# Design review: a minibinder against Mesorhizobium NusG

The target is the transcription termination/antitermination protein NusG from an unclassified Mesorhizobium, possibly just one domain of it.

Target sequence: MSAPQNDNRGDWYIVSCHPHAERQACAEIAALGQTVYLPSLRKEFHHRRYRKWIRQHYPLWPGYLLVLASEHWSRVLDCQHVTRVLRSQTYAGAGMPIAIHDADVQAIRLAQDTGQFDEMRVDRATVKPGDRLKLHEGALTGQAGTVESLGDARIVLLINAMGRELRTVVPVERVVG

Starting binder, 63 residues: QKEFQIFLATFYKKFREASKGKKKNKEEFRELQSEIERFEKEGKISKSSAQFLSALLEDAFSR

The starting binder meets the target mainly through its first and third helices. They cover a largely hydrophobic surface that includes target I14, W61, Y64, I100 and I108, flanked by the charged target residues K43, R84 and D104.

All structures and binding changes here are computed, and none is confirmed by measurement. Each candidate is built from and compared with the reference, the best design so far.

## 1. K47E + R63Q

The K47E + R63Q candidate is predicted to associate with the target about as readily as the reference. Binder position 47, in helix 3, makes no lasting contact with either charge. At the binder's C-terminus, R63 sits near the similarly charged target R84, while Q63 packs against it. Removing that likely repulsion brings no net gain in this pair, and the starting design remains the reference.

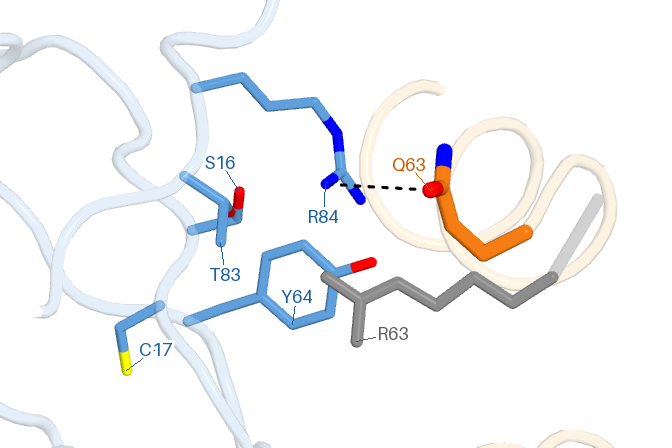
Binder swap R63Q near target Y64 and R84, with the old side chain gray, the new one orange and target residues blue. Here and below, any dashes link polar atoms that lie close in one sampled model; the text counts only contacts that most of the models share.

## 2. K23E + K41S + S49L

K23E + K41S + S49L renders the binder more potent in the prediction. Binder positions 23, in a loop, and 41, in helix 2, stay clear of the target. In helix 3, S49 hydrogen-bonds to target D104, whereas L49 packs against it. Binder Y12 and F52 lose contact with target F117 and I108, respectively.

The leucine may bury more surface, or losing two lysines may help through overall charge, but the effects cannot be separated. All three swaps carry forward.

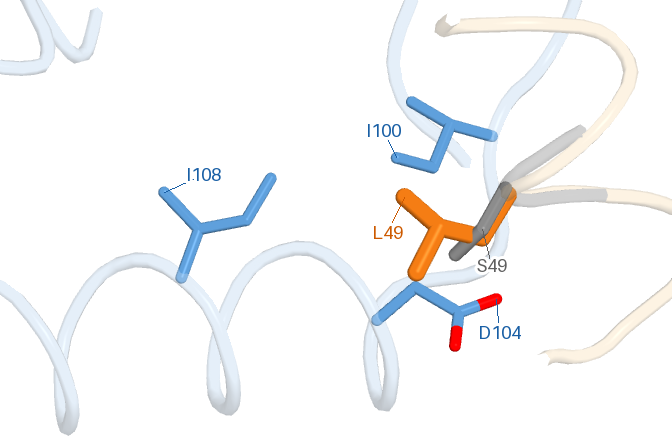
Binder swap S49L beside target I100, D104 and I108.

## 3. S48N + L49W + D59E

The S48N + L49W + D59E candidate should bind less tightly than the reference, according to the prediction. All three swaps lie in helix 3. Binder N48 trades the serine's hydrogen bonds to target D104 and the H101 backbone for one to the A99 backbone. The bulky W49 reaches target W61, I100 and I108, and hydrogen-bonds to D104.

Binder D59 hydrogen-bonds to target Y64, packs against Y64 and L86, and forms a salt bridge with R84. The longer E59 keeps only the Y64 contacts. The pose shifts, and binder F15 leaves target W61. The tryptophan's added contacts apparently do not offset these disruptions, and the reference stands.

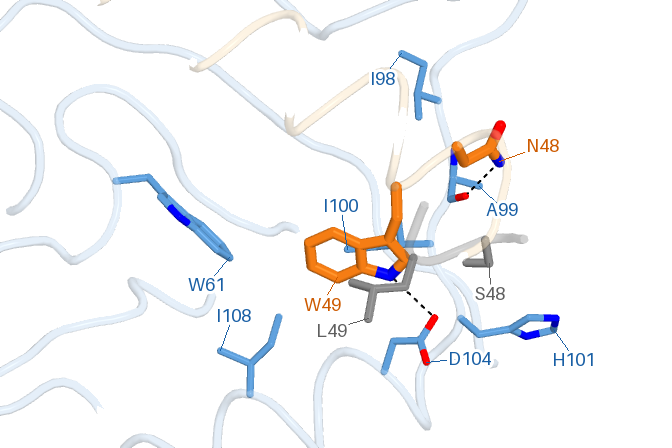
Binder swaps L49W and S48N among target W61, A99, I100, H101 and D104.

## 4. S48L + D59Y

With S48L + D59Y, the binder is predicted to associate far less readily. No reliable pose emerges, so the new contacts are unknown. Leucine cannot make the side-chain hydrogen bonds of binder S48, and tyrosine replaces the charge of binder D59 with a large ring. Either could be responsible, and neither is kept.

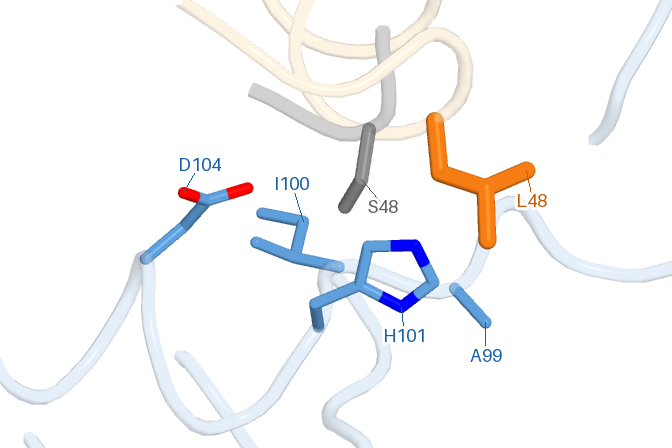
Binder swap S48L with target A99, I100, H101 and D104.

## 5. F15L + D59A

F15L + D59A leaves the binder far less potent in the model. In helix 1, binder F15 rests on target W61, a contact that L15 does not sustain. Binder A59 only grazes target Y64 and R84, having no carboxylate for the hydrogen bond or salt bridge. Both helices thus give up contacts, which plausibly explains the large drop. The reference is unchanged.

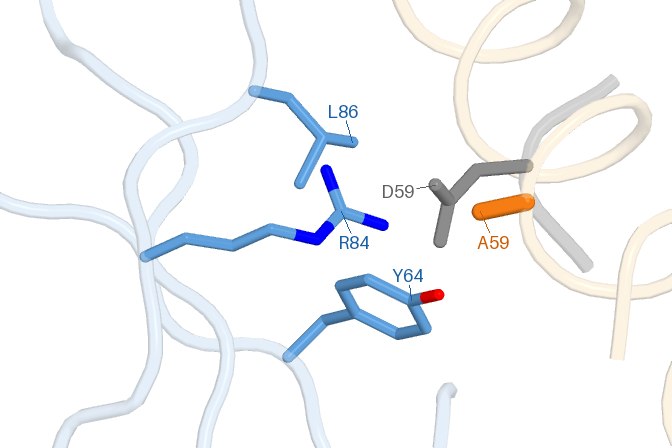
Binder swap D59A facing target Y64, R84 and L86.

## 6. I45Q + R63Q

The I45Q + R63Q candidate is expected to bind less tightly than the reference. Binder position 45, in the loop before helix 3, has no stable target contact before or after. Binder Q63 loses the like-charge proximity to target R84 and gains nothing in its place.

The contacts do not explain the decline. Since R63Q is tolerated in candidate 1, one possibility is that I45 supports the binder's own fold. Both swaps are dropped.

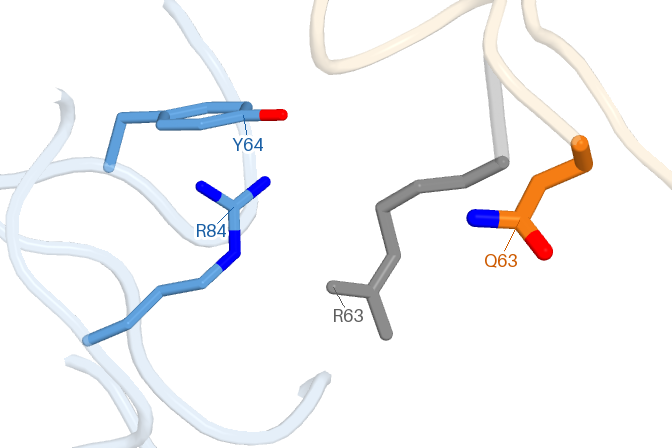
Binder swap R63Q near target Y64 and R84.

## 7. D59I + R63E

The D59I + R63E candidate is computed to associate far less readily than the reference. Binder I59 still packs on target Y64, but cannot hydrogen-bond to it or pair with target R84. Binder E63 might seem a substitute partner for that arginine, yet it forms no lasting contact. The result suggests that packing alone is insufficient at position 59, and that a nearby acid does not make up for it. The reference stays.

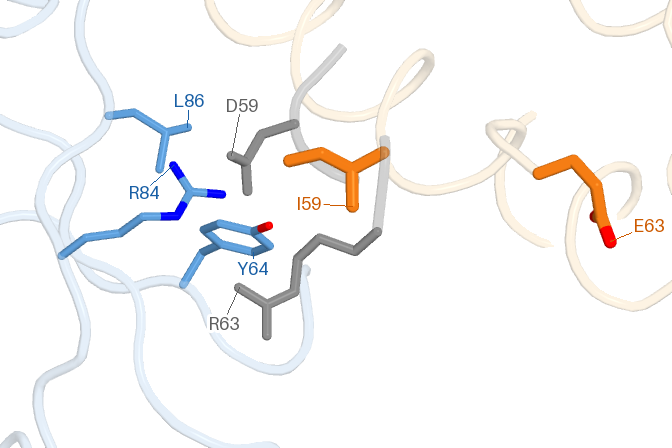
Binder swaps D59I and R63E with target Y64, R84 and L86.

## 8. F4W + A55V

F4W + A55V lowers the binder's predicted potency. Early in helix 1, binder W4 packs on target A107 just as the phenylalanine does. In helix 3, binder V55 keeps the alanine's contact with target I98 and adds L86, while binder F52 regains target I108.

The added contacts do not account for the decline. Valine's modest helix propensity or the extra bulk at either position may cost more than the packing returns. Neither swap is kept.

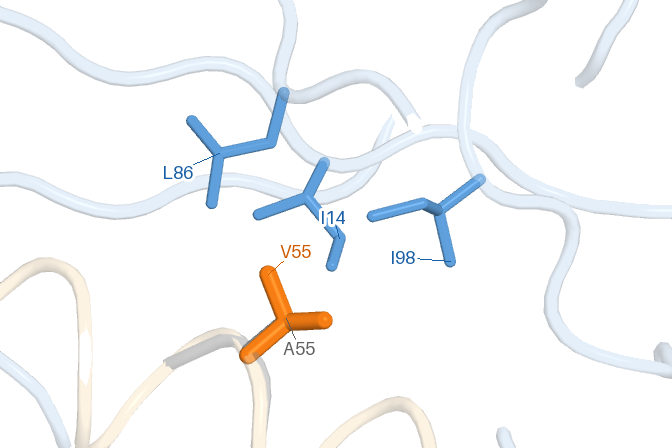
Binder swap A55V near target I14, L86 and I98.

## 9. F4Y + A55G

The F4Y + A55G candidate should bind more tightly than the reference, as modelled. Binder Y4 keeps the ring contact with target A107, and its hydroxyl allows a hydrogen bond to target D104. Binder G55 only brushes target L86 and I98, and binder Y12 recovers its packing on target F117.

The new hydrogen bond is a plausible source of the gain, although the pair is not tested apart. This candidate becomes the reference.

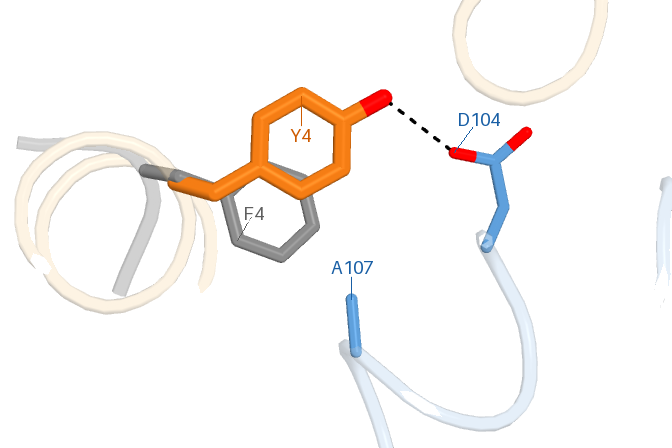
Binder swap F4Y beside target D104 and A107.

## 10. Q51N + G55A

With Q51N + G55A, the binder is predicted to associate as readily as the reference. In helix 3, the shorter N51 gives up the glutamine's hydrogen bond to the target A99 backbone and just skims target I98. Binder A55 restores packing on I98. These changes may cancel, or both may be minor. The reference keeps Q51 and G55.

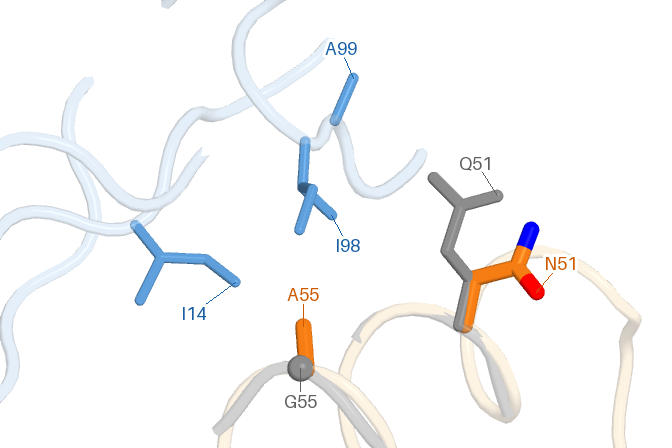
Binder swaps G55A and Q51N near target I14, I98 and A99.

## 11. L49R + A60I

L49R + A60I makes the binder more potent in the prediction. Binder R49 forms a salt bridge with target D104, matching a charge that leucine only lies against. Near the end of helix 3, binder I60 packs on target Y64, in place of the backbone hydrogen bond seen with alanine.

The pose shifts. Binder Y4 loses target D104 and A107, and binder Q5 loses target A111. Meanwhile binder Y12 gains packing on target W61 and I108 and a backbone hydrogen bond to W61. Charge pairing, hydrophobic contact and the reseating of helix 1 may all contribute. Both swaps enter the reference.

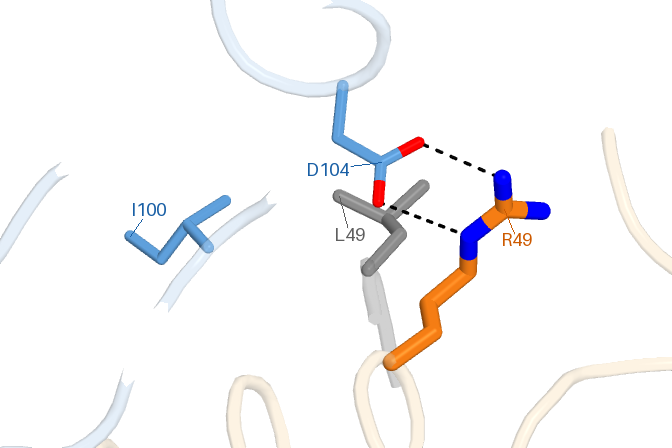
Binder swap L49R beside target I100 and D104.

## 12. D59E + I60T

The D59E + I60T candidate is expected to bind far less tightly than the reference. The model finds no dependable pose. Both swaps alter binder residues that engage target Y64: one lengthens the acid, and the other puts a smaller, polar side chain in place of isoleucine. Disturbing both may loosen this end of helix 3. The reference is retained.

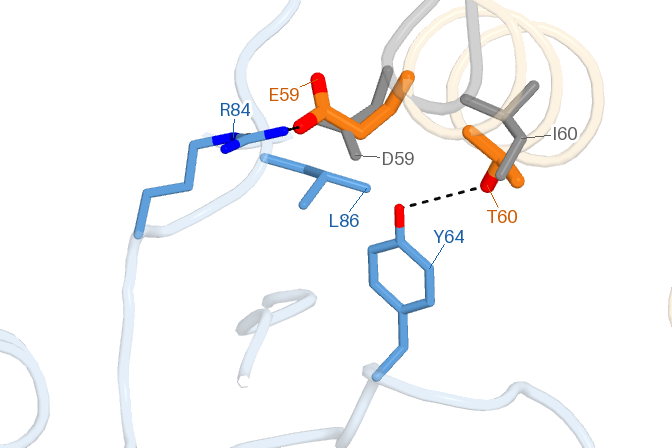
Binder swaps D59E and I60T with target Y64, R84 and L86.

## 13. F52I + D59E

With F52I + D59E, the binder is computed to associate far less readily. In the middle of helix 3, binder F52 packs on target I14 and I100, whereas I52 makes only glancing contact around target I98 to I100. Binder E59 keeps the salt bridge to target R84 but loses Y64.

The pose shifts, and binder Y12 loses its backbone hydrogen bond to target W61. Here and in candidate 3, glutamate holds only one of the aspartate's two polar partners, which suggests that length matters as well as charge. Both swaps are discarded.

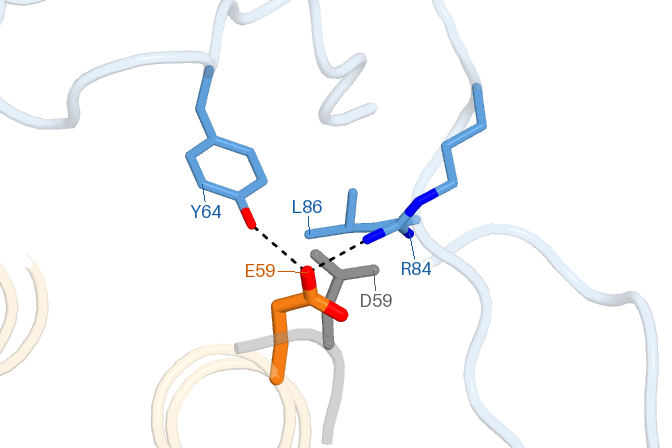
Binder swap D59E facing target Y64, R84 and L86.

## 14. F15M + R63Q

F15M + R63Q leaves predicted potency about where it is. Binder M15 keeps target W61 but loses the phenylalanine's contact with Y64. In the current pose, binder R63 hydrogen-bonds to the target P62 backbone and packs on Y64, while Q63 only skims Y64 and R84. Binder L56 moves from target I14 to W61, which may compensate. The reference does not change.

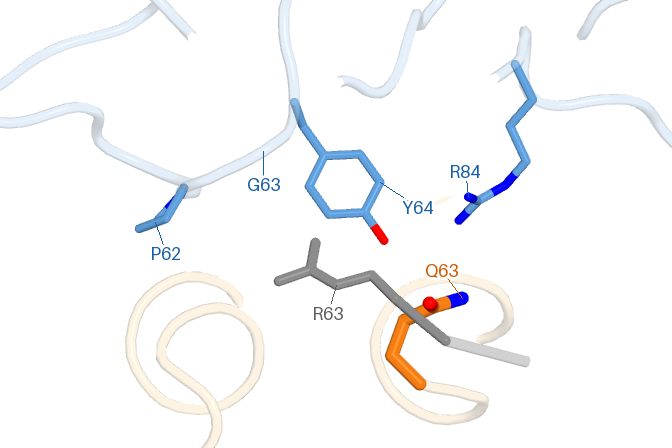
Binder swap R63Q near target P62, G63, Y64 and R84.

## 15. F15L + E58I

The F15L + E58I candidate should bind as well as the reference, by the prediction. Binder L15 holds target W61 but not Y64, and binder L56 picks up both. In helix 3, binder E58 only grazes target Q89, and I58 makes no lasting contact.

Tolerance of F15L here points toward D59A as the main cost in candidate 5, though the pose has since changed. The reference stands.

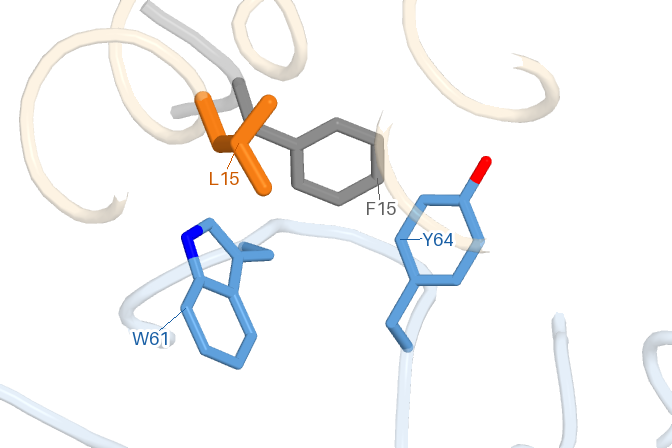
Binder swap F15L against target W61 and Y64.

## 16. F52H + R63Q

The F52H + R63Q candidate is predicted to associate less readily than the reference. Binder H52 retains target I14 and I100 and adds W61 and L66, but places a polar ring in hydrophobic surroundings. Binder Q63 again loses the hydrogen bond to the target P62 backbone, and binder Y12 loses its backbone bond to target W61 and its packing on I108.

Because R63Q is tolerated in candidate 14, the histidine is the likelier cause. Neither swap carries forward.

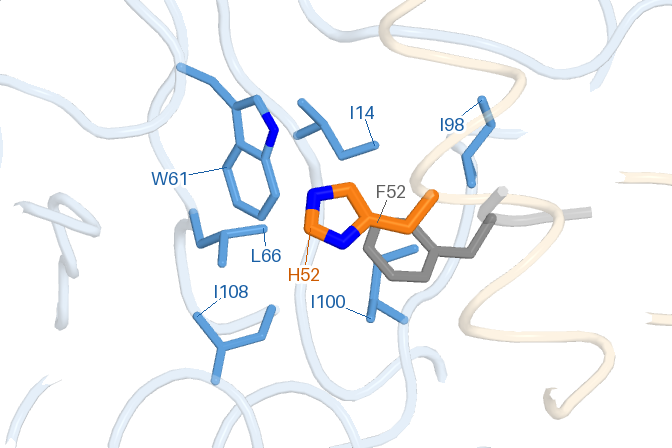
Binder swap F52H among target I14, W61, L66, I100 and I108.

## The final design

The best design is candidate 11, which differs from the start by F4Y + K23E + K41S + S49R + A55G + A60I. It is predicted to bind far better than the starting binder, and its interface is modelled with confidence.

Final sequence: QKEYQIFLATFYKKFREASKGKEKNKEEFRELQSEIERFESEGKISKSRAQFLSGLLEDIFSR

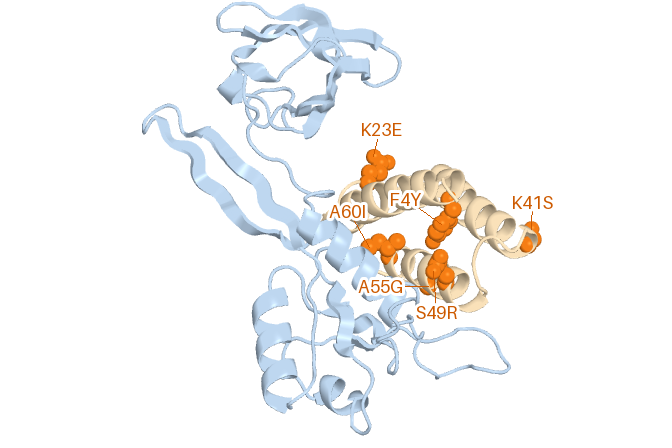
The whole final complex, with the target pale blue, the binder pale orange and side chains that differ from the start as orange spheres.

## What this target wants from a binder

The predictions most consistently favor aspartate at binder position 59, where a short acid engages target Y64 and R84 together. Every candidate that replaces it fares worse, even with glutamate, although each also carries other swaps.

They also favor phenylalanine at binder position 52, against target I14 and I100, over isoleucine or histidine. Arginine at 49, paired with target D104, and isoleucine at 60, against target Y64, are favored as a pair. Binder S48 hydrogen-bonds to the target backbone, and both candidates with larger residues there do worse, though both also alter D59.

In helix 1, binder Y12 packs on target W61, I108 and F117, while binder R16 hydrogen-bonds to the backbone of target P59 and L60. Neither is varied, so their importance is inferred from the structure. Binder position 15 suits a hydrophobic side chain against target W61, and phenylalanine, methionine and leucine all appear to serve in the final pose. Position 63 looks more forgiving.

The predictions argue for keeping binder I45 and position 55 small, and against adding bulk just to gain contacts: the candidates with W49, or W4 and V55, make new contacts yet are predicted to bind less well.